# A helical minibinder and its interface with an Aha-like target

Our starting design is a 93-residue minibinder that lays its third and fourth helices, with the adjoining loops, against an Activator of Hsp90 ATPase-like protein from an unclassified Frondihabitans. Every structure and binding outcome here is computed, and nothing has been measured.

The target: MVRLIPLPDREGRPGDARLWFNPEHITTAAPIVSRSQDTGGVIFTLSVELKLEGLPMQRAWLATARTVEETDQKWRQFLDLVASPDAL

The starting binder: SYERDYRRLRRLVGELRELVDRGEDPERAIRLAMEILDILDRVAVSPEGRRSNAFLRRVAATLDPGDFPARILVAALQRKIERFREFIERQRQ

In silico complex, binder last:
Amino acid sequence: MVRLIPLPDREGRPGDARLWFNPEHITTAAPIVSRSQDTGGVIFTLSVELKLEGLPMQRAWLATARTVEETDQKWRQFLDLVASPDAL
Amino acid sequence: SYERDYRRLRRLVGELRELVDRGEDPERAIRLAMEILDILDRVAVSPEGRRSNAFLRRVAATLDPGDFPARILVAALQRKIERFREFIERQRQ
């Protein structure tokens, strides 16, 4: 009963998740928040660095946010979704 | 009937996936996700399934179709629908 979870696309495209992983194989999961500027003001980009047993480090885009607090909320969503079972 | 519920779930998830693919219309995306989860709660057969539905509902309440967690949510809902299809097939046997 291994539940595979889609790893987010590195570039954040609304496309298919190309890598699916077993969350039991995660050794570390770390958020990366970067700050940038566009014409609408400051933007934060949230990404994840995942170390999976037997694979090189994976890095994927998760979300864009207007505040650091919003990146924390999005990070929590990601962790919770990773843990979500698919039972009926 | 379970088969009508399954067809409705497929249509609703398809609509939600389209909004998530375009990254648009967060209010409608939230309503679709909530309707999907209402049906999944009615057809749930296990405590684990009900807990999972409650968790997905909390994620859906702040859904932003433009970010990648929305894609993960759609994938999770799709897998639930497949578990429901499998359940229906077992009931026929």

In the middle of the interface, binder F55, V59, I72 and L73 gather around L81 on a target helix. On one side, binder F68 pairs its backbone with target strand residue L62. On the other, the binder holds the target's tail, S84 to L88. Each design mutates the best binder so far, which we call the template.

## Around the target's tail

We begin with S46W. The binder's loop serine hydrogen-bonds to the backbone of target L88. If this mutation is made, the binder is predicted to bind about equally well. The tryptophan finds no lasting partner and the pose shifts: binder V45 lets go of the tail while P69 meets target Q77, perhaps compensating. We keep the template.

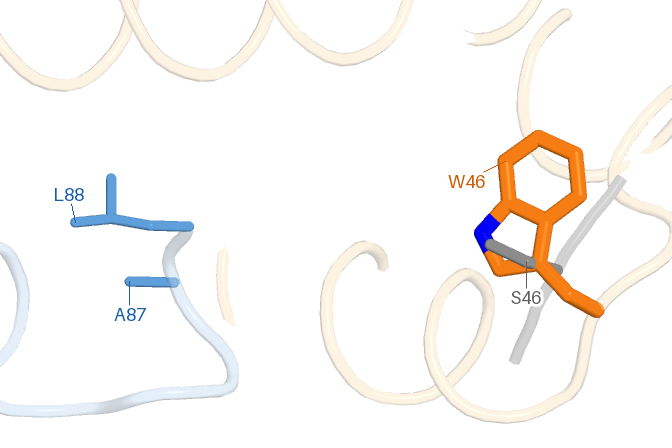
S46W beside target A87 and L88, with the old side chain gray, the new one orange and target residues blue. Only one of the repeated predictions is pictured each time, with dashes for its possible hydrogen bonds; only those that persist from model to model count as bonds in the text.

Next is R79E, in helix 4, where the arginine touches target D86 and lies near target R3. This mutation is expected to leave affinity intact, so the template stays. Glutamate now touches R3 but sits near D86, probably trading one charge repulsion for another.

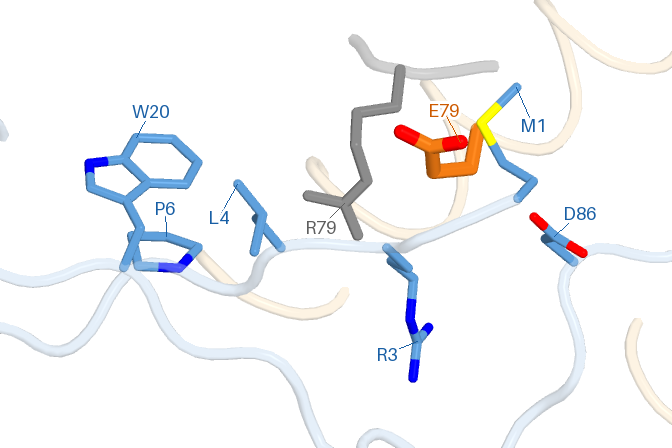
R79E among target M1, R3, L4, P6, W20 and D86.

Now take E48L with S52P, in helix 3. The glutamate rests on target P85 and A87, and the serine hydrogen-bonds to target S84 and P85. The pair is worth a look, because it hardly moves predicted binding. Both positions lose their contacts, though a new salt bridge from binder R58 to target D80 may offset that. Neither mutation is kept.

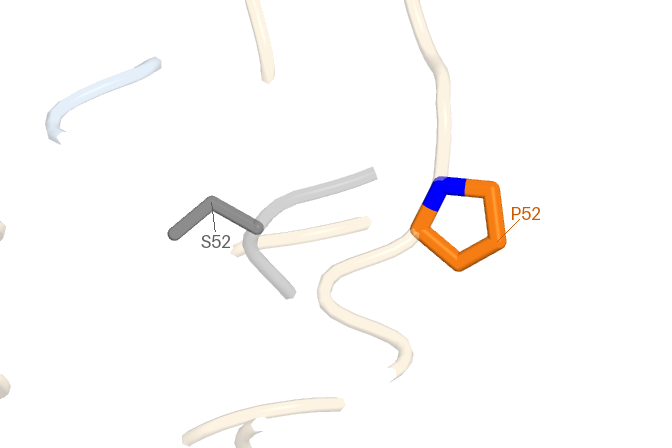
S52P, with the old binder laid onto the new pose.

E48L, G49W and S52F change those same positions, plus a glycine that grazes target A87 and L88. The modelled interface is plausibly less stable, and we set the design aside. No reliable pose emerges, so crowding of the tail is only a guess.

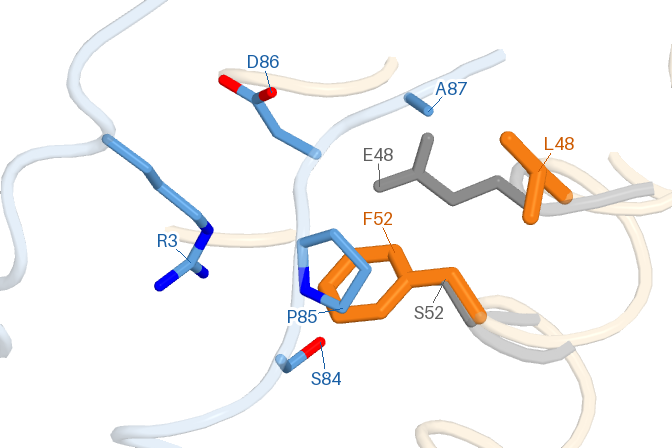
S52F and E48L laid onto the template's pose, near target R3 and S84 to A87.

## The central helix and the strand

F55P and F68A replace two binder rings, the first lying against target D80 and L81, the second against target L7, P8 and L62. For this variant, the predicted strength of binding shrinks sharply. The binder cannot be placed with confidence, and this design alone cannot separate the two effects.

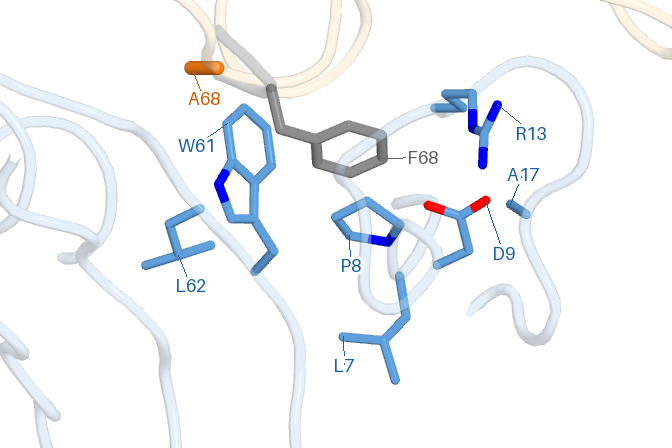
F68A with target L7, P8, W61 and L62 among the surrounding residues.

V45T, F68G and F87R alter position 68 again, along with two binder residues touching target L88. If these mutations are made, the binder is predicted to bind far worse. The pose is again uncertain, and losing hydrophobic contact at both ends may be too much.

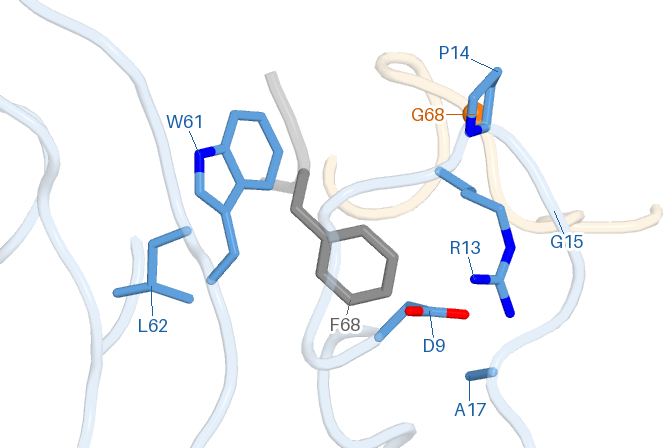
F68G laid onto the template's pose, near target P14, G15, W61 and L62.

What about F55P alone, removing the ring beside target D80 and L81? It is expected to lower affinity greatly. We have no dependable pose, but proline lacks a backbone hydrogen-bond donor and likely disrupts helix 3. The starting design remains our template.

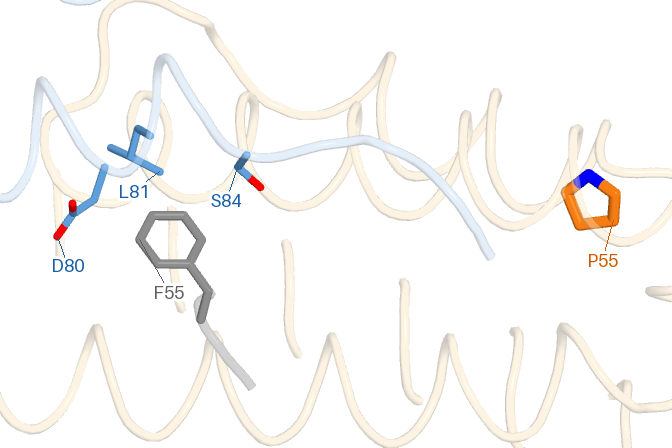
F55P laid onto the template's pose, beside target D80, L81 and S84.

G66S changes a binder loop glycine that just brushes target W61. Predicted binding doesn't move, and neither does the template. Serine makes the same glancing contact, which suggests little is at stake here.

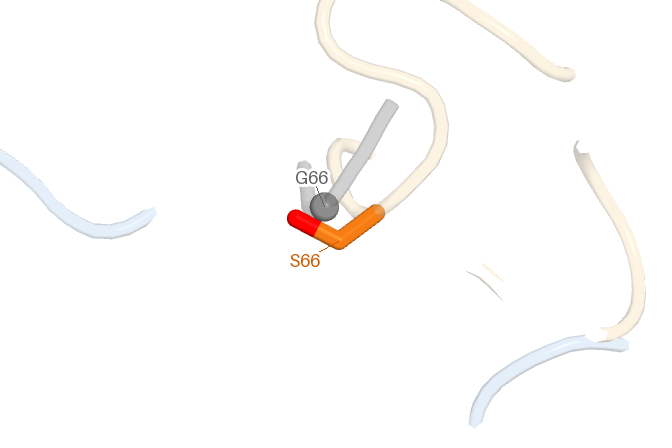
G66S in the binder's loop.

A76V enlarges a helix 4 alanine that has no regular partner on the target. The modelled interface is plausibly far more stable, and this becomes the template. Valine reaches target S84, probably filling space that alanine leaves empty.

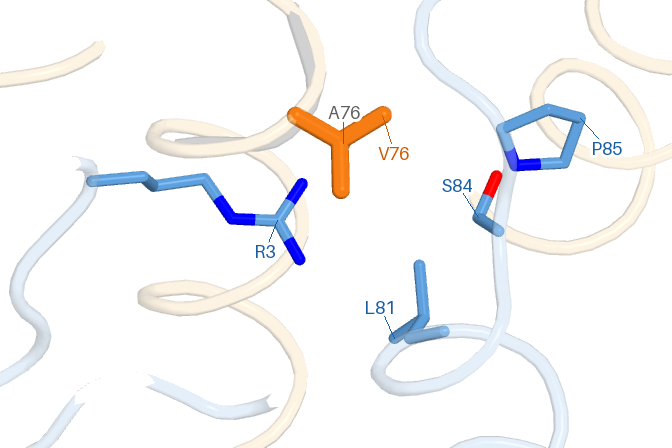
A76V near target R3, L81, S84 and P85, with the old binder laid onto the new pose.

## Along the binder's fourth helix

Next come F68Y and R79K. In this template, the phenylalanine sits among hydrophobic target residues including I5, P8, L62 and F78, and the arginine forms a salt bridge with target D86. For this variant, the predicted strength of binding persists. Tyrosine adds a hydrogen bond to the backbone of target P6 while lysine loses the bridge, so the effects may cancel. Neither is carried forward.

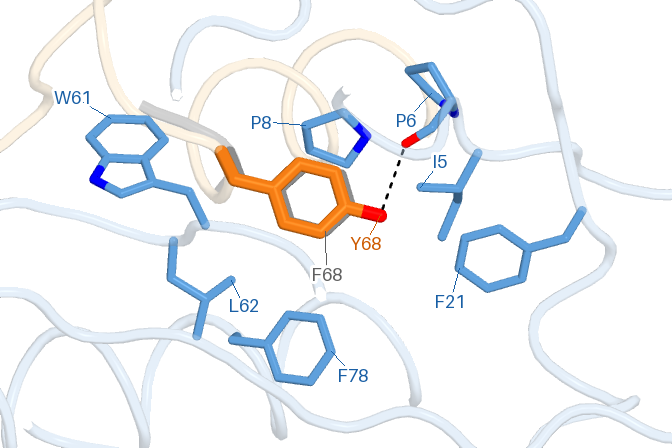
F68Y among target I5, P6, P8, F21, W61, L62 and F78.

P69L replaces a proline that only skims target L62, K74, Q77 and L81. If it is made, the binder is predicted to bind better, and we adopt it. Leucine settles against those residues and target F78. Its backbone, which unlike proline's can donate a hydrogen bond, also pairs with target L62. Both features probably help.

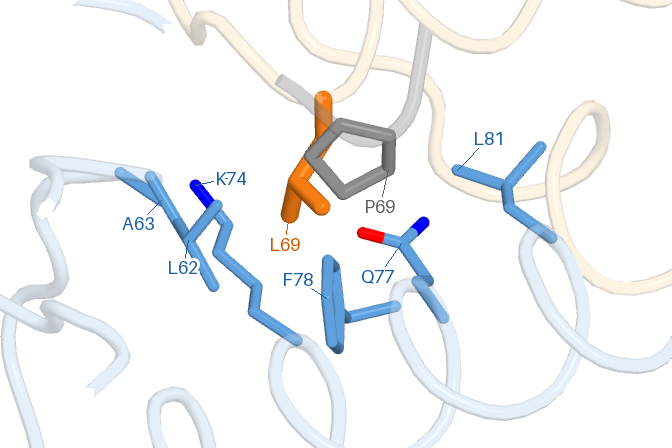
P69L beside target L62, A63, K74, Q77, F78 and L81.

Consider R71F with F87Y. The arginine hydrogen-bonds to the backbone of target G15, and the phenylalanine leans on target L88. Together they are expected to leave affinity intact, and the template stands. Binder F71 touches target P6, perhaps making up for the lost bond, while the tyrosine stays on L88.

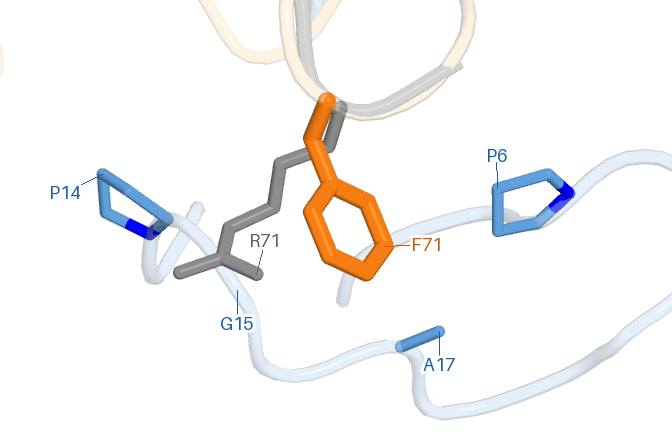
R71F near target P6, P14, G15 and A17.

F55Y, F68Y and F87M change three phenylalanines. On the target, the first touches A83 and S84, the second P6 to P8, W61 and L62, and the third L88. This combination is worth a look, because it improves predicted binding, and all three enter the template. Binder Y55 extends to target D80 and P85, while the other two keep their partners. That wider reach may help, but this design cannot apportion the credit.

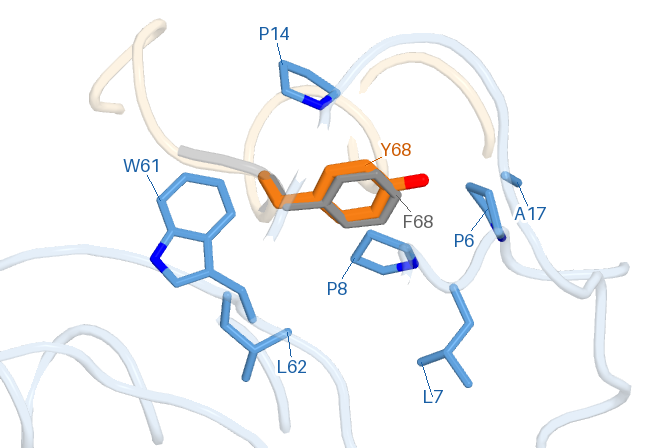
F68Y with target P6, L7, P8, P14, A17, W61 and L62.

## The tail and the face of helix 3

Now R51W, L56N and R83M. Binder R51 lightly touches target P85, binder L56 grazes target L81 and S84, and binder R83 lies against target D86 and A87. The modelled interface is plausibly far less stable. Neither the tryptophan nor the methionine holds a contact, and the asparagine only brushes target L88. A looser hold on the tail and a polar group in a hydrophobic spot could both contribute.

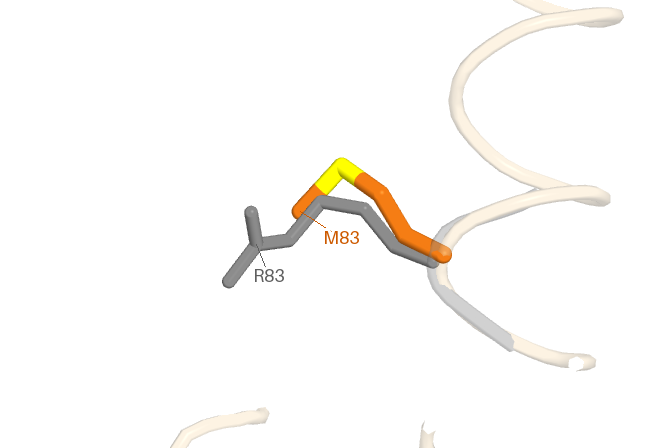
R83M, with the old binder laid onto the new pose.

E48R, Y68M and L69D span the interface. The glutamate now barely reaches the target's tail, while the tyrosine and leucine both pair their backbones with target L62. For this variant, the predicted strength of binding falls steeply. That backbone pairing disappears. Aspartate gains a salt bridge to target K74 and a hydrogen bond to target Q77, but these seem poor compensation for putting charge into a largely hydrophobic site.

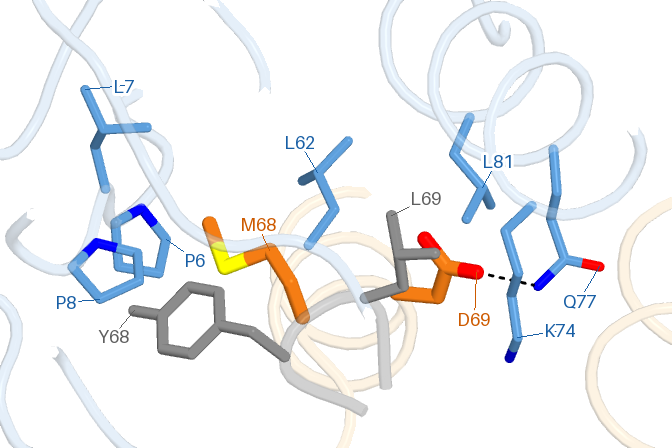
Y68M and L69D among target P6, L7, P8, L62, K74, Q77 and L81.

Still on the same template, G49N adds a side chain where glycine grazes target A87 and L88. If it is made, the binder is predicted to bind worse. Asparagine bonds to the backbone of L88, but binder V45 and S46 lose their own bonds to it. The new side chain apparently displaces a better arrangement.

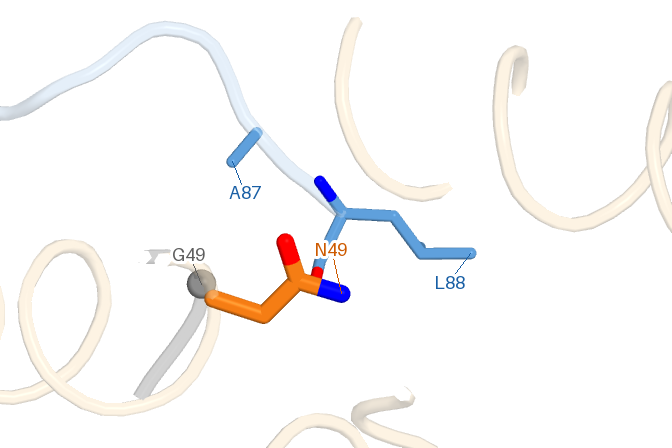
G49N beside target A87 and L88.

Take V59E, L63P and K80L together. The valine contacts target Q77 and L81, the leucine skims Q77, and the lysine bonds to the backbone of target A87. These mutations are expected to lower affinity, so the template holds. Glutamate leaves L81 and sits near negatively charged target D80, and the bond to A87 is gone. Either change could matter, as could the proline.

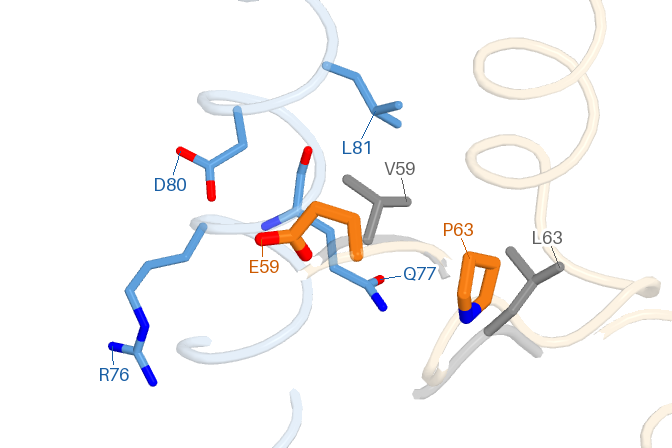
V59E and L63P near target R76, Q77, D80 and L81.

## The edge of the target's strand

Y68F removes just a hydroxyl from the binder ring lying against target P6 to P8, W61 and L62. It is worth a look, because it impairs predicted binding, and tyrosine stays. Phenylalanine has the same partners, so its contacts don't explain the difference.

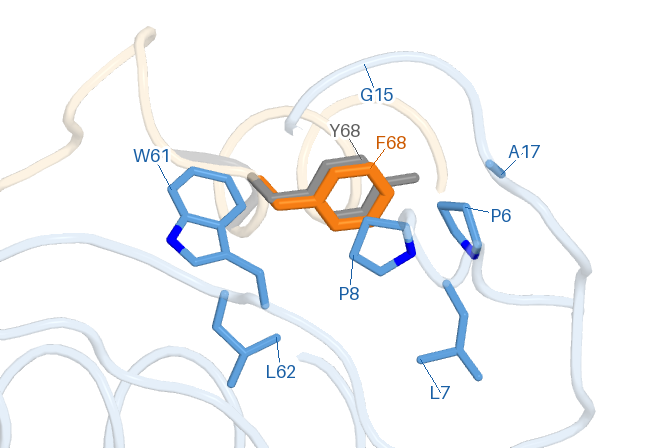
Y68F with target P6, L7, P8, G15, A17, W61 and L62.

Y55T and Y68G remove that ring altogether, along with the one covering target D80 and A83 to P85. The modelled interface is plausibly more stable, and this becomes the template. Threonine touches only D80, and glycine keeps the backbone bond to target L62. Binder E48 returns to target P85 and A87, and binder T62 bonds to target K74. Smaller side chains may let the binder settle differently, but neither mutation is tested alone.

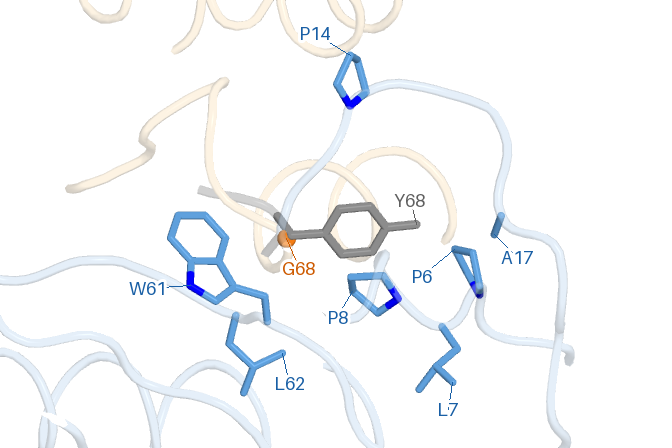
Y68G with target P6, L7, P8, P14, A17, W61 and L62.

## The whole interface

That design is the best of the series, predicted to bind far better than the start, and its modelled interface is confident. It carries F55T, F68G, P69L, A76V and F87M.

Its sequence: SYERDYRRLRRLVGELRELVDRGEDPERAIRLAMEILDILDRVAVSPEGRRSNATLRRVAATLDPGDGLARILVAVLQRKIERFREMIERQRQ

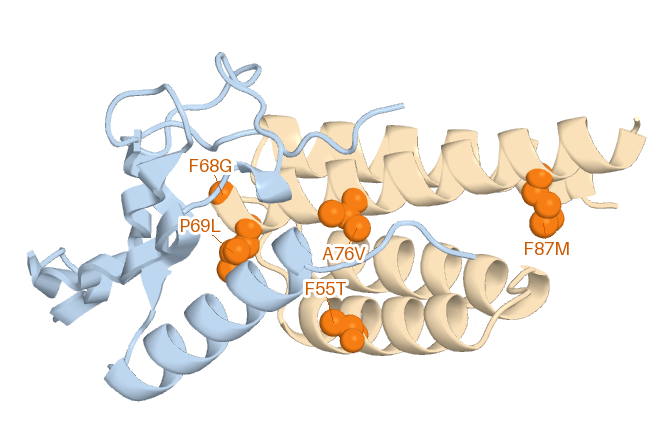
The final complex, target pale blue and binder pale orange, with side chains that differ from the start as orange spheres.

So what does this target want? Most clearly, the predictions favor hydrophobic side chains on binder helix 4: valine at 76, and leucine at 69, between the target's strand and helix. Binder V59, I72 and L73 complete the cover over target L81.

They also favor backbone pairing from binder positions 68 and 69 to target L62. The side chain at 68 depends on context: tyrosine beats phenylalanine in a direct comparison, yet glycine appears in both a much weaker predicted binder and the best one. Position 55 can likewise do without a ring, at least as threonine alongside G68.

At the target's tail, the favored arrangement keeps glycine at binder 49, backbone bonds from V45 and S46, hydrophobic F84 and M87 against target L88, and arginines at 79 and 83 by target D86, although 79 tolerates change. The predictions argue against proline at binder 55 and asparagine at 49. Less certainly, because those mutations come in groups, they also discourage acidic residues at 59 and 69 and added bulk at 49 and 52.